Editing a minibinder against ribosomal protein L28

The starting design was an 88-residue helical minibinder, modelled with its first and third helices lying against 50S ribosomal protein L28 from the PVC group of bacteria.

Target sequence: MGTGRTLRKESHVRPCKTPAAKARKSAAQRRRLVKFGMKEEEVKLMGDEDVRVLVQRPTVVKKLVAKAAAQ

Starting binder: GGKSEDEILDEVVAESMDEAEDAVYGSASAEVAVEKLTRIFNRTLSEFKRRVGEPSKENMSLLIEIAKSFDEEVDALEAEELAAAANQ

Structure prediction before any mutation:
Amino acid sequence: MGTGRTLRKESHVRPCKTPAAKARKSAAQRRRLVKFGMKEEEVKLMGDEDVRVLVQRPTVVKKLVAKAAAQ
Amino acid sequence: GGKSEDEILDEVVAESMDEAEDAVYGSASAEVAVEKLTRIFNRTLSEFKRRVGEPSKENMSLLIEIAKSFDEEVDALEAEELAAAANQ
Repeated sequence: MGTGRTLRKESHVRPCKTPAAKARKSAAQRRRLVKFGMKEEEVKLMGDEDVRVLVQRPTVVKKLVAKAAAQ
Repeated sequence: GGKSEDEILDEVVAESMDEAEDAVYGSASAEVAVEKLTRIFNRTLSEFKRRVGEPSKENMSLLIEIAKSFDEEVDALEAEELAAAANQ
């Protein structure tokens, strides 16, 4: 893995996960779909459960993105 | 089994996704988050190889791409935190 990321010093310490972190996690799932090539408008139209299910199936996401690009 | 390689990849990713997300947002520092993510994805890779035997190049690249997306998320969060600290 090309993960030779280096942090030369510690940044600020973040608190441990809170109950509000569930909402942050959901928002991150939408961002990840966009990172993999879905348009923000497409992700915005999806319900939260559909986003959660899709983000856990990366091969499906990649196939959808590839199919859309081919059209 | 009776599952395709793609379906197996999606299964092992789904099993690790919550823990990976928690590592990004629940760790004390970016360094700790990256250490946790490395461990999570090494375990995910090992489990994928165990279930399929000889993973295809395409799916290996996709797993690497997924791992990189989490590392990038850690970098973005750290940059936001450093910018906030610089204003103090």

The site was mostly helical and rich in arginine and lysine. Along the binder's first helix, Asp6, Leu9, Asp10, Val13, Ala14 and Met17 met the target's stretch from Gln56 to Lys63, while Glu21, Asp22 and Tyr25 reached target Arg24 and Lys25. On the binder's third helix, Leu62, Glu65 and Ile66 lay around target Phe36, Pro58 and Lys62, and Phe70 and Glu73 faced target Ala28, Arg31 and Arg32.

All structures and binding outcomes here were computed, not measured. Each variant was built from the best design so far and compared with it.

The first variant was D10G+E21L. Binder Asp10 had rested against target Arg57 and Thr59, hydrogen bonding to Thr59, including its backbone, and binder Glu21 had touched target Lys25. The variant's predicted binding fell far short of the starting design's. It could not be placed reliably on the target. Glycine cannot make aspartate's side-chain hydrogen bonds and leucine removes a charge suited to this basic surface, so either edit could have been responsible.

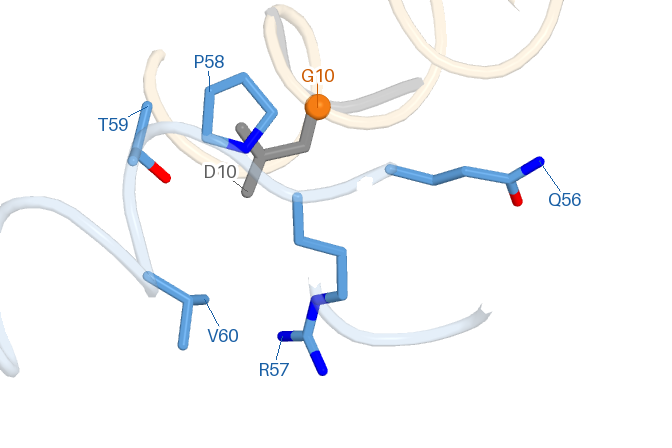
D10G laid onto the earlier pose near target Arg57 and Thr59, with the old side chain gray, the new one orange and target residues blue. In every panel, a dashed line is a polar contact in that particular model; the text goes by what most predictions agree on, which may be fewer bonds.

D10F+S27E replaced the same aspartate along with binder Ser27, a loop residue with no lasting target contact. The pair rendered the binder far less potent in the prediction. Again no dependable pose emerged. Suspicion fell on position 10, where a bulky ring had displaced a hydrogen-bond acceptor, although the loop edit was not tested separately.

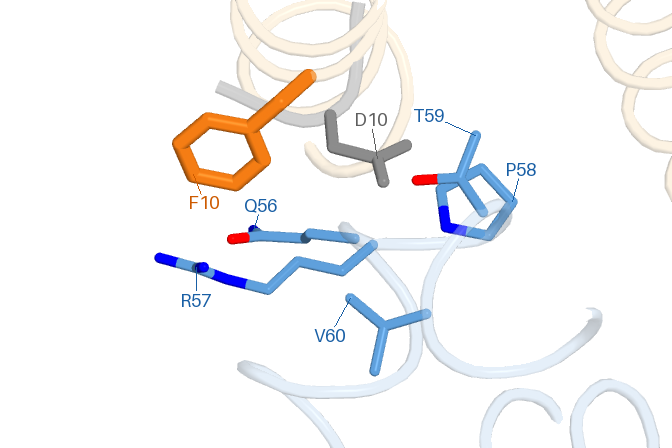
D10F beside target residues Gln56 through Val60.

L82F changed a leucine late in the binder's third helix that made no regular contact with the target. Predicted affinity was roughly preserved. The phenylalanine found no partner either, which probably explains why its extra surface added nothing.

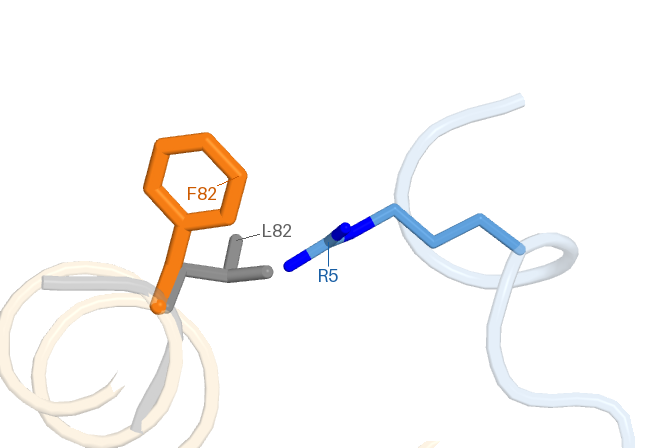
L82F and target Arg5, with the old binder laid onto the new pose.

A76R put a long, charged side chain on the third helix, where binder Ala76 had no consistent target contact. The model suggested that this enhanced recognition of the target, and the edit was carried forward. Arg76 lay against target Arg31, bringing like charges close together. Arginines can stack their flat guanidinium groups, which may have offset the repulsion, but the contacts alone did not explain the gain.

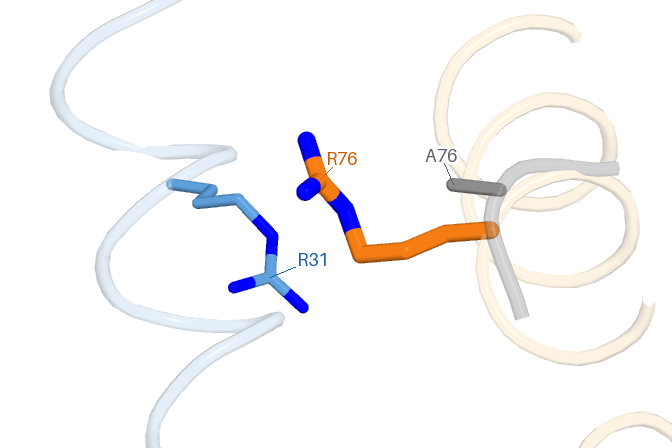
A76R beside target Arg31.

In D6R+S69G, binder Asp6 had touched target Thr59 and formed a salt bridge with Lys63, while binder Ser69 had sat against target Arg32 and Lys35, hydrogen bonding to Arg32. Carrying these edits, the binder was expected to attach less firmly. Arg6 kept the Thr59 contact without the salt bridge, Gly69 only grazed its neighbours, and binder Ile66 lost touch with target Phe36. New contacts elsewhere, including a salt bridge from binder Asp18 to target Arg52, apparently did not compensate.

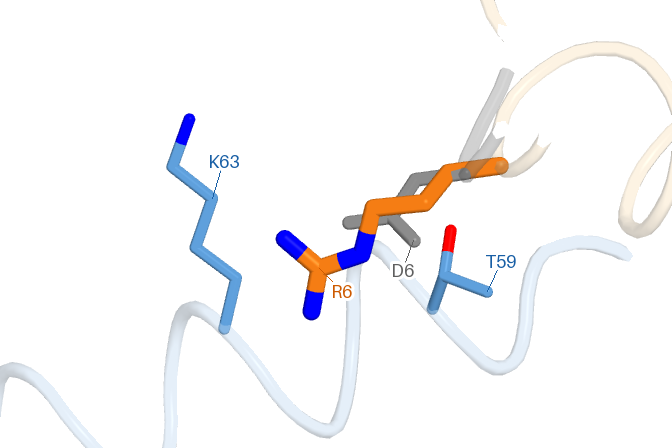
D6R with target Thr59 and Lys63.

D75L+L77P altered binder Asp75, which had no regular target contact, and Leu77, which leaned on target Arg24. When these were introduced, modelled binding held about steady, and neither was kept. Neither new residue engaged the target. The Leu77 contact therefore seemed dispensable, though proline remains a risk to any helix.

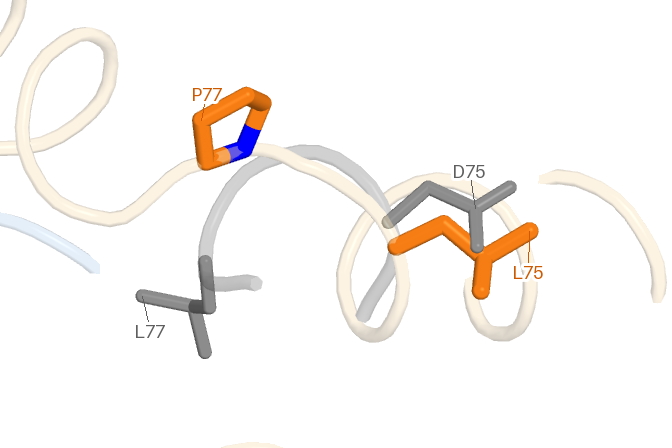
D75L+L77P, with the old binder laid onto the new pose and no target residue close enough to draw.

E21K+Y25R placed positive charges on the first helix. Binder Glu21 had touched target Lys25 and hydrogen bonded to Gln29, and binder Tyr25 had lain against target Arg24 and Lys25, hydrogen bonding to the Arg24 backbone. This variant badly underperformed the best design so far in predicted binding. Its position on the target became uncertain. Repulsion from the basic patch was a plausible cause, as was losing the ring, and the two edits could not be separated.

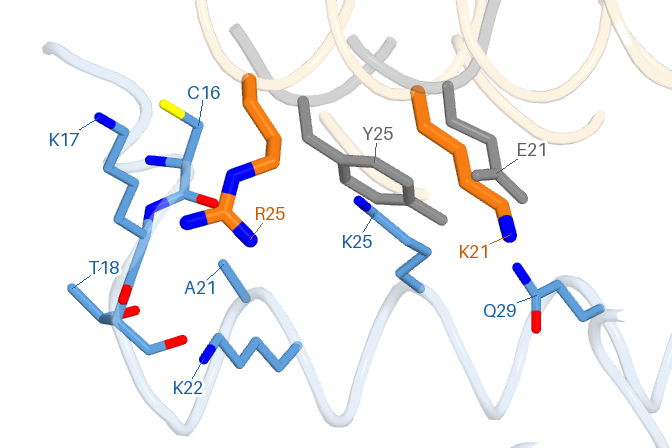
E21K+Y25R laid onto the earlier pose, near target residues including Lys17, Lys22, Lys25 and Gln29.

E78L+E80D changed binder Glu78, which had no persistent partner on the target, and Glu80, which formed a salt bridge with target Arg24. The edits left the binder neither clearly more nor less potent in the model and were set aside. Leu78 and the shorter Asp80 both stayed clear of the target. Exposed salt bridges compete with water, and this one seemed to contribute little.

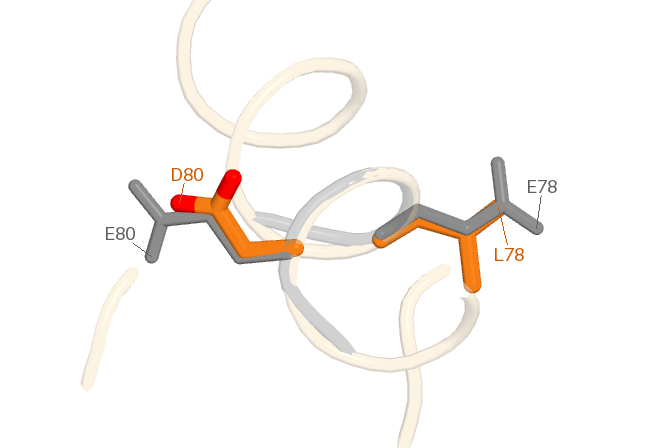
E78L+E80D, with the old binder laid onto the new pose and no target residue within drawing range.

R76F exchanged the binder arginine lying against target Arg31 for an aromatic ring. Computed affinity slipped, so Arg76 stayed. Phe76 still touched Arg31, and the like-charge pairing was gone. Arginine had now outdone both alanine and phenylalanine, suggesting that contact alone was not enough, but the reason for the preference remained unclear.

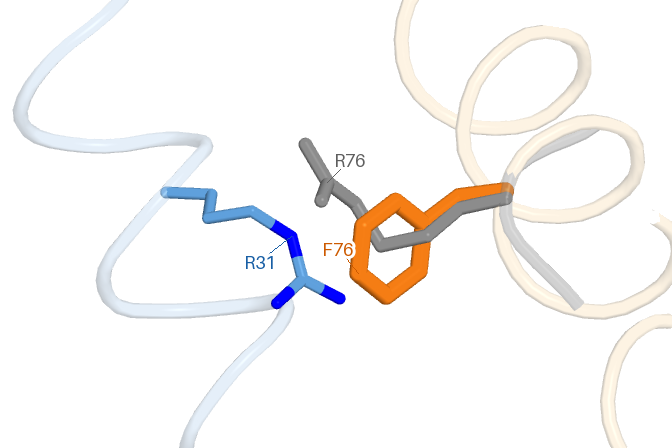
R76F and target Arg31, with the old binder laid onto the new pose.

M17F+E65L edited both contacting helices. Binder Met17 had touched target Gln56, and binder Glu65 had formed a salt bridge with target Lys62. The model indicated better recognition of the target, and both edits joined Arg76 in the best design so far. Phe17 reached Gln29 and Val55 as well as Gln56, while Leu65 gave up the salt bridge and nestled against Lys35 and Phe36. Broader nonpolar packing was the likely benefit, though its division between the edits was unknown.

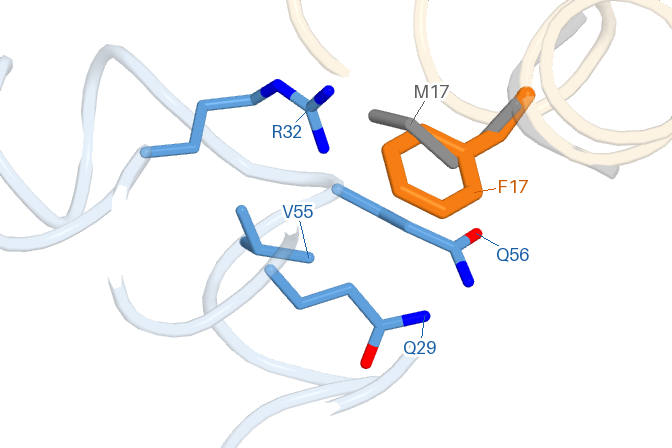
M17F among target Gln29, Arg32, Val55 and Gln56.

F17T+L65N put smaller or more polar residues at those positions, where binder Phe17 had covered target Gln29, Val55 and Gln56 and Leu65 had met target Lys35 and Phe36. The binder was predicted to attach much less firmly. Thr17 retained only Gln56, and Asn65 scarcely reached Lys35 or Phe36. This supported the inference that at least one of these positions benefited from a sizeable hydrophobic side chain.

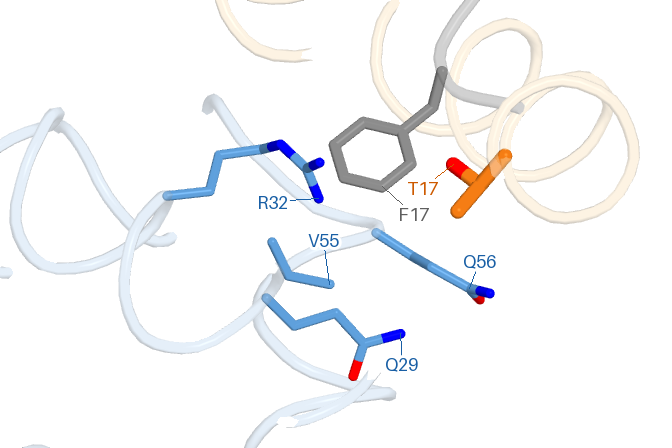
F17T among target Gln29, Arg32, Val55 and Gln56.

V13K replaced the binder valine that sat against target Pro58. With this single edit, predicted binding declined sharply. Lys13 still touched Pro58, so the contacts did not account for the drop. Presumably a long, positively charged side chain fitted poorly in a snug nonpolar spot on an already basic target.

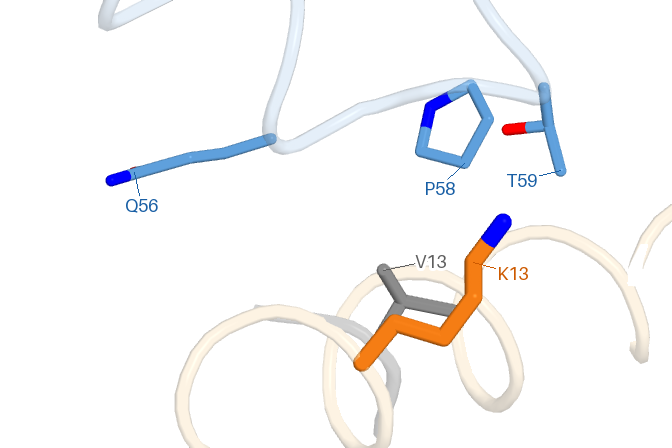
V13K beside target Gln56, Pro58 and Thr59.

Y25F+I66V trimmed a hydroxyl from binder Tyr25, which lay on target Arg24 and Lys25, and a methylene from binder Ile66, which touched target Phe36 and Pro58. The variant outperformed the best design so far in modelled binding, and both edits were kept. Phe25 held the old contacts and added Ala28, while Val66 kept the same partners. Elsewhere, binder Asp22 gained a salt bridge to target Lys25 and binder Glu72 met target Lys35, as binder Leu77 left Arg24. The helices may have settled into a better fit, but neither edit could be credited alone.

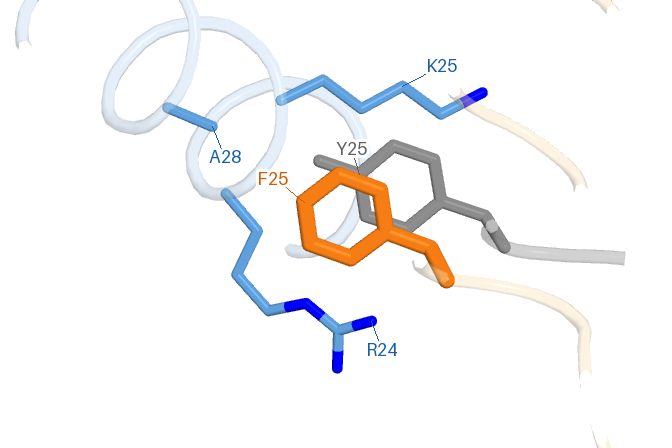
Y25F against target Arg24, Lys25 and Ala28.

D10L changed only binder Asp10, still seated against target Arg57 and hydrogen bonded to Thr59. It made the binder far less potent by prediction. No trustworthy pose was found. Leucine is close to aspartate in shape but lacks its charge and hydrogen-bond acceptors, so this isolated edit pointed to the carboxylate as an anchor.

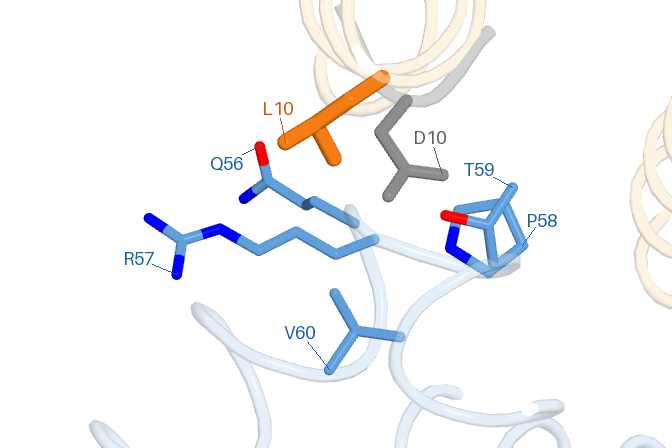
D10L laid onto the earlier pose beside target Gln56 through Val60.

D6E+L9M made conservative changes to binder Asp6 and Leu9, which both touched target Thr59, with Asp6 also bridging to Lys63. Expected affinity fell. Both new residues still met Thr59, and binder Leu77 returned to target Arg24, but the Lys63 salt bridge disappeared. Keeping the negative charge may not have been enough without aspartate's geometry, although the more flexible methionine could also have been costly.

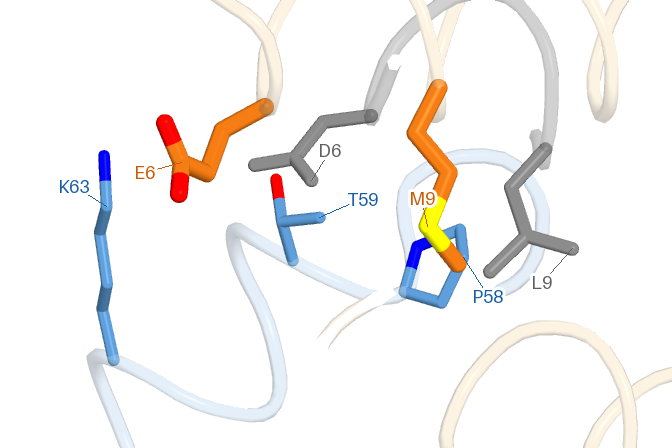
D6E+L9M near target Pro58, Thr59 and Lys63.

F17Y added a hydroxyl to the binder ring that contacted target Gln29, Val55 and Gln56. The model suggested little effect on recognition, and Phe17 was retained. Tyr17 stayed on Val55 and Gln56, trading the Gln29 contact for a hydrogen bond to target Arg32. The exchange seemed about even, with either aromatic ring serving.

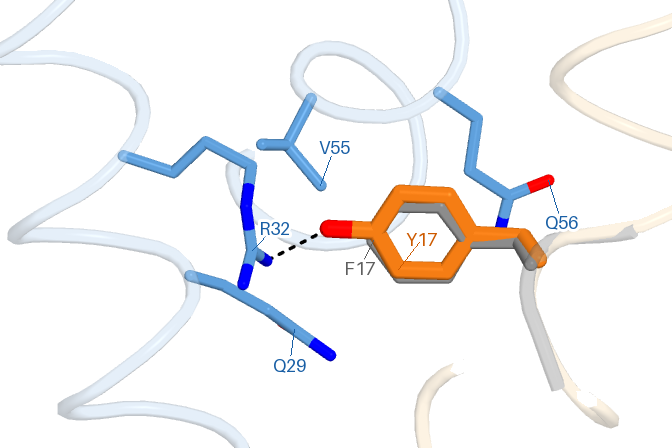
F17Y among target Gln29, Arg32, Val55 and Gln56.

D6Q+D10V neutralized the binder aspartates around target Thr59, of which Asp6 had paired with Lys63 and Asp10 had hydrogen bonded to Thr59 beside Arg57. The binder was expected to hold on far less firmly. The model could not settle on a pose, as with every other replacement of Asp10. That loss was probably sufficient, leaving the effect of Gln6 unknown.

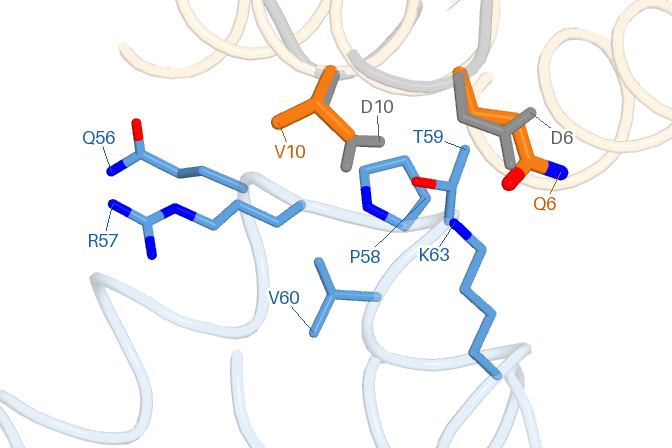
D6Q+D10V laid onto the earlier pose near target Gln56 through Val60 and Lys63.

E72A shortened the binder glutamate that lay against target Lys35 and formed a salt bridge with it. Computed binding stayed about level, and the edit was not adopted. Ala72 only brushed Lys35, while binder Asp18 picked up a salt bridge with target Arg52. Either the original bridge mattered little or the new one made up for it.

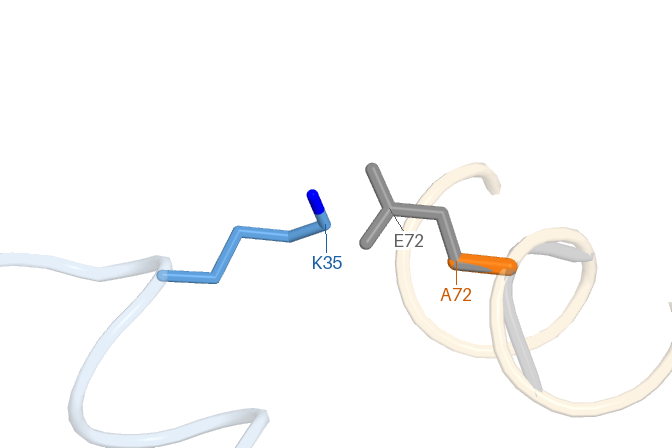
E72A and target Lys35, with the old binder laid onto the new pose.

The best design overall carried M17F+Y25F+E65L+I66V+A76R. Its predicted binding was far better than the starting design's, and its interface was modelled with confidence.

Final binder: GGKSEDEILDEVVAESFDEAEDAVFGSASAEVAVEKLTRIFNRTLSEFKRRVGEPSKENMSLLILVAKSFDEEVDRLEAEELAAAANQ

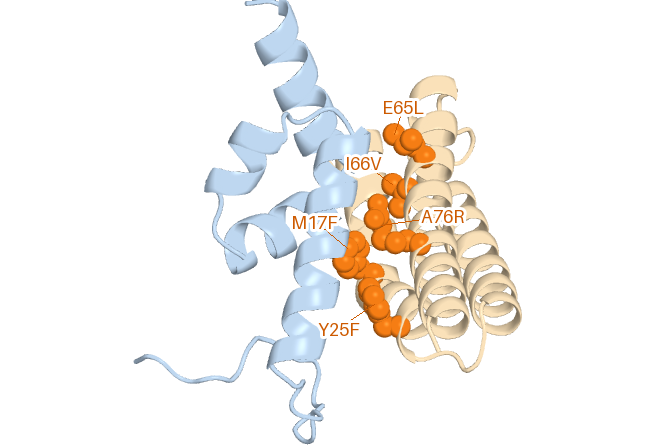
The whole final complex, with the target pale blue, the binder pale orange and side chains that differ from the start as orange spheres.

For this target, the predictions favored a polar anchor with hydrophobic packing beside it. The clearest requirements were binder Asp10, hydrogen bonded to target Thr59, and a compact nonpolar residue, Val13, against target Pro58. They also favored an aromatic ring at binder position 17 over target Val55 and Gln56, Leu65 and Val66 around target Phe36, and Phe25 across target Arg24, Lys25 and Ala28, although these gains came in pairs. On evidence from paired edits, binder Asp6, Leu9, Glu21 and Ser69 were also worth keeping.

The predictions argued against glycine or hydrophobic residues at position 10, small or polar residues at 17 and 65 together, and added positive charge along the contact face of the first helix. Charge was not a universal guide, since arginine was preferred at binder position 76 beside target Arg31. The outlying salt bridges from binder Glu72 and Glu80 appeared optional, and the edits tried at positions 75, 77, 78 and 82 offered no predicted advantage.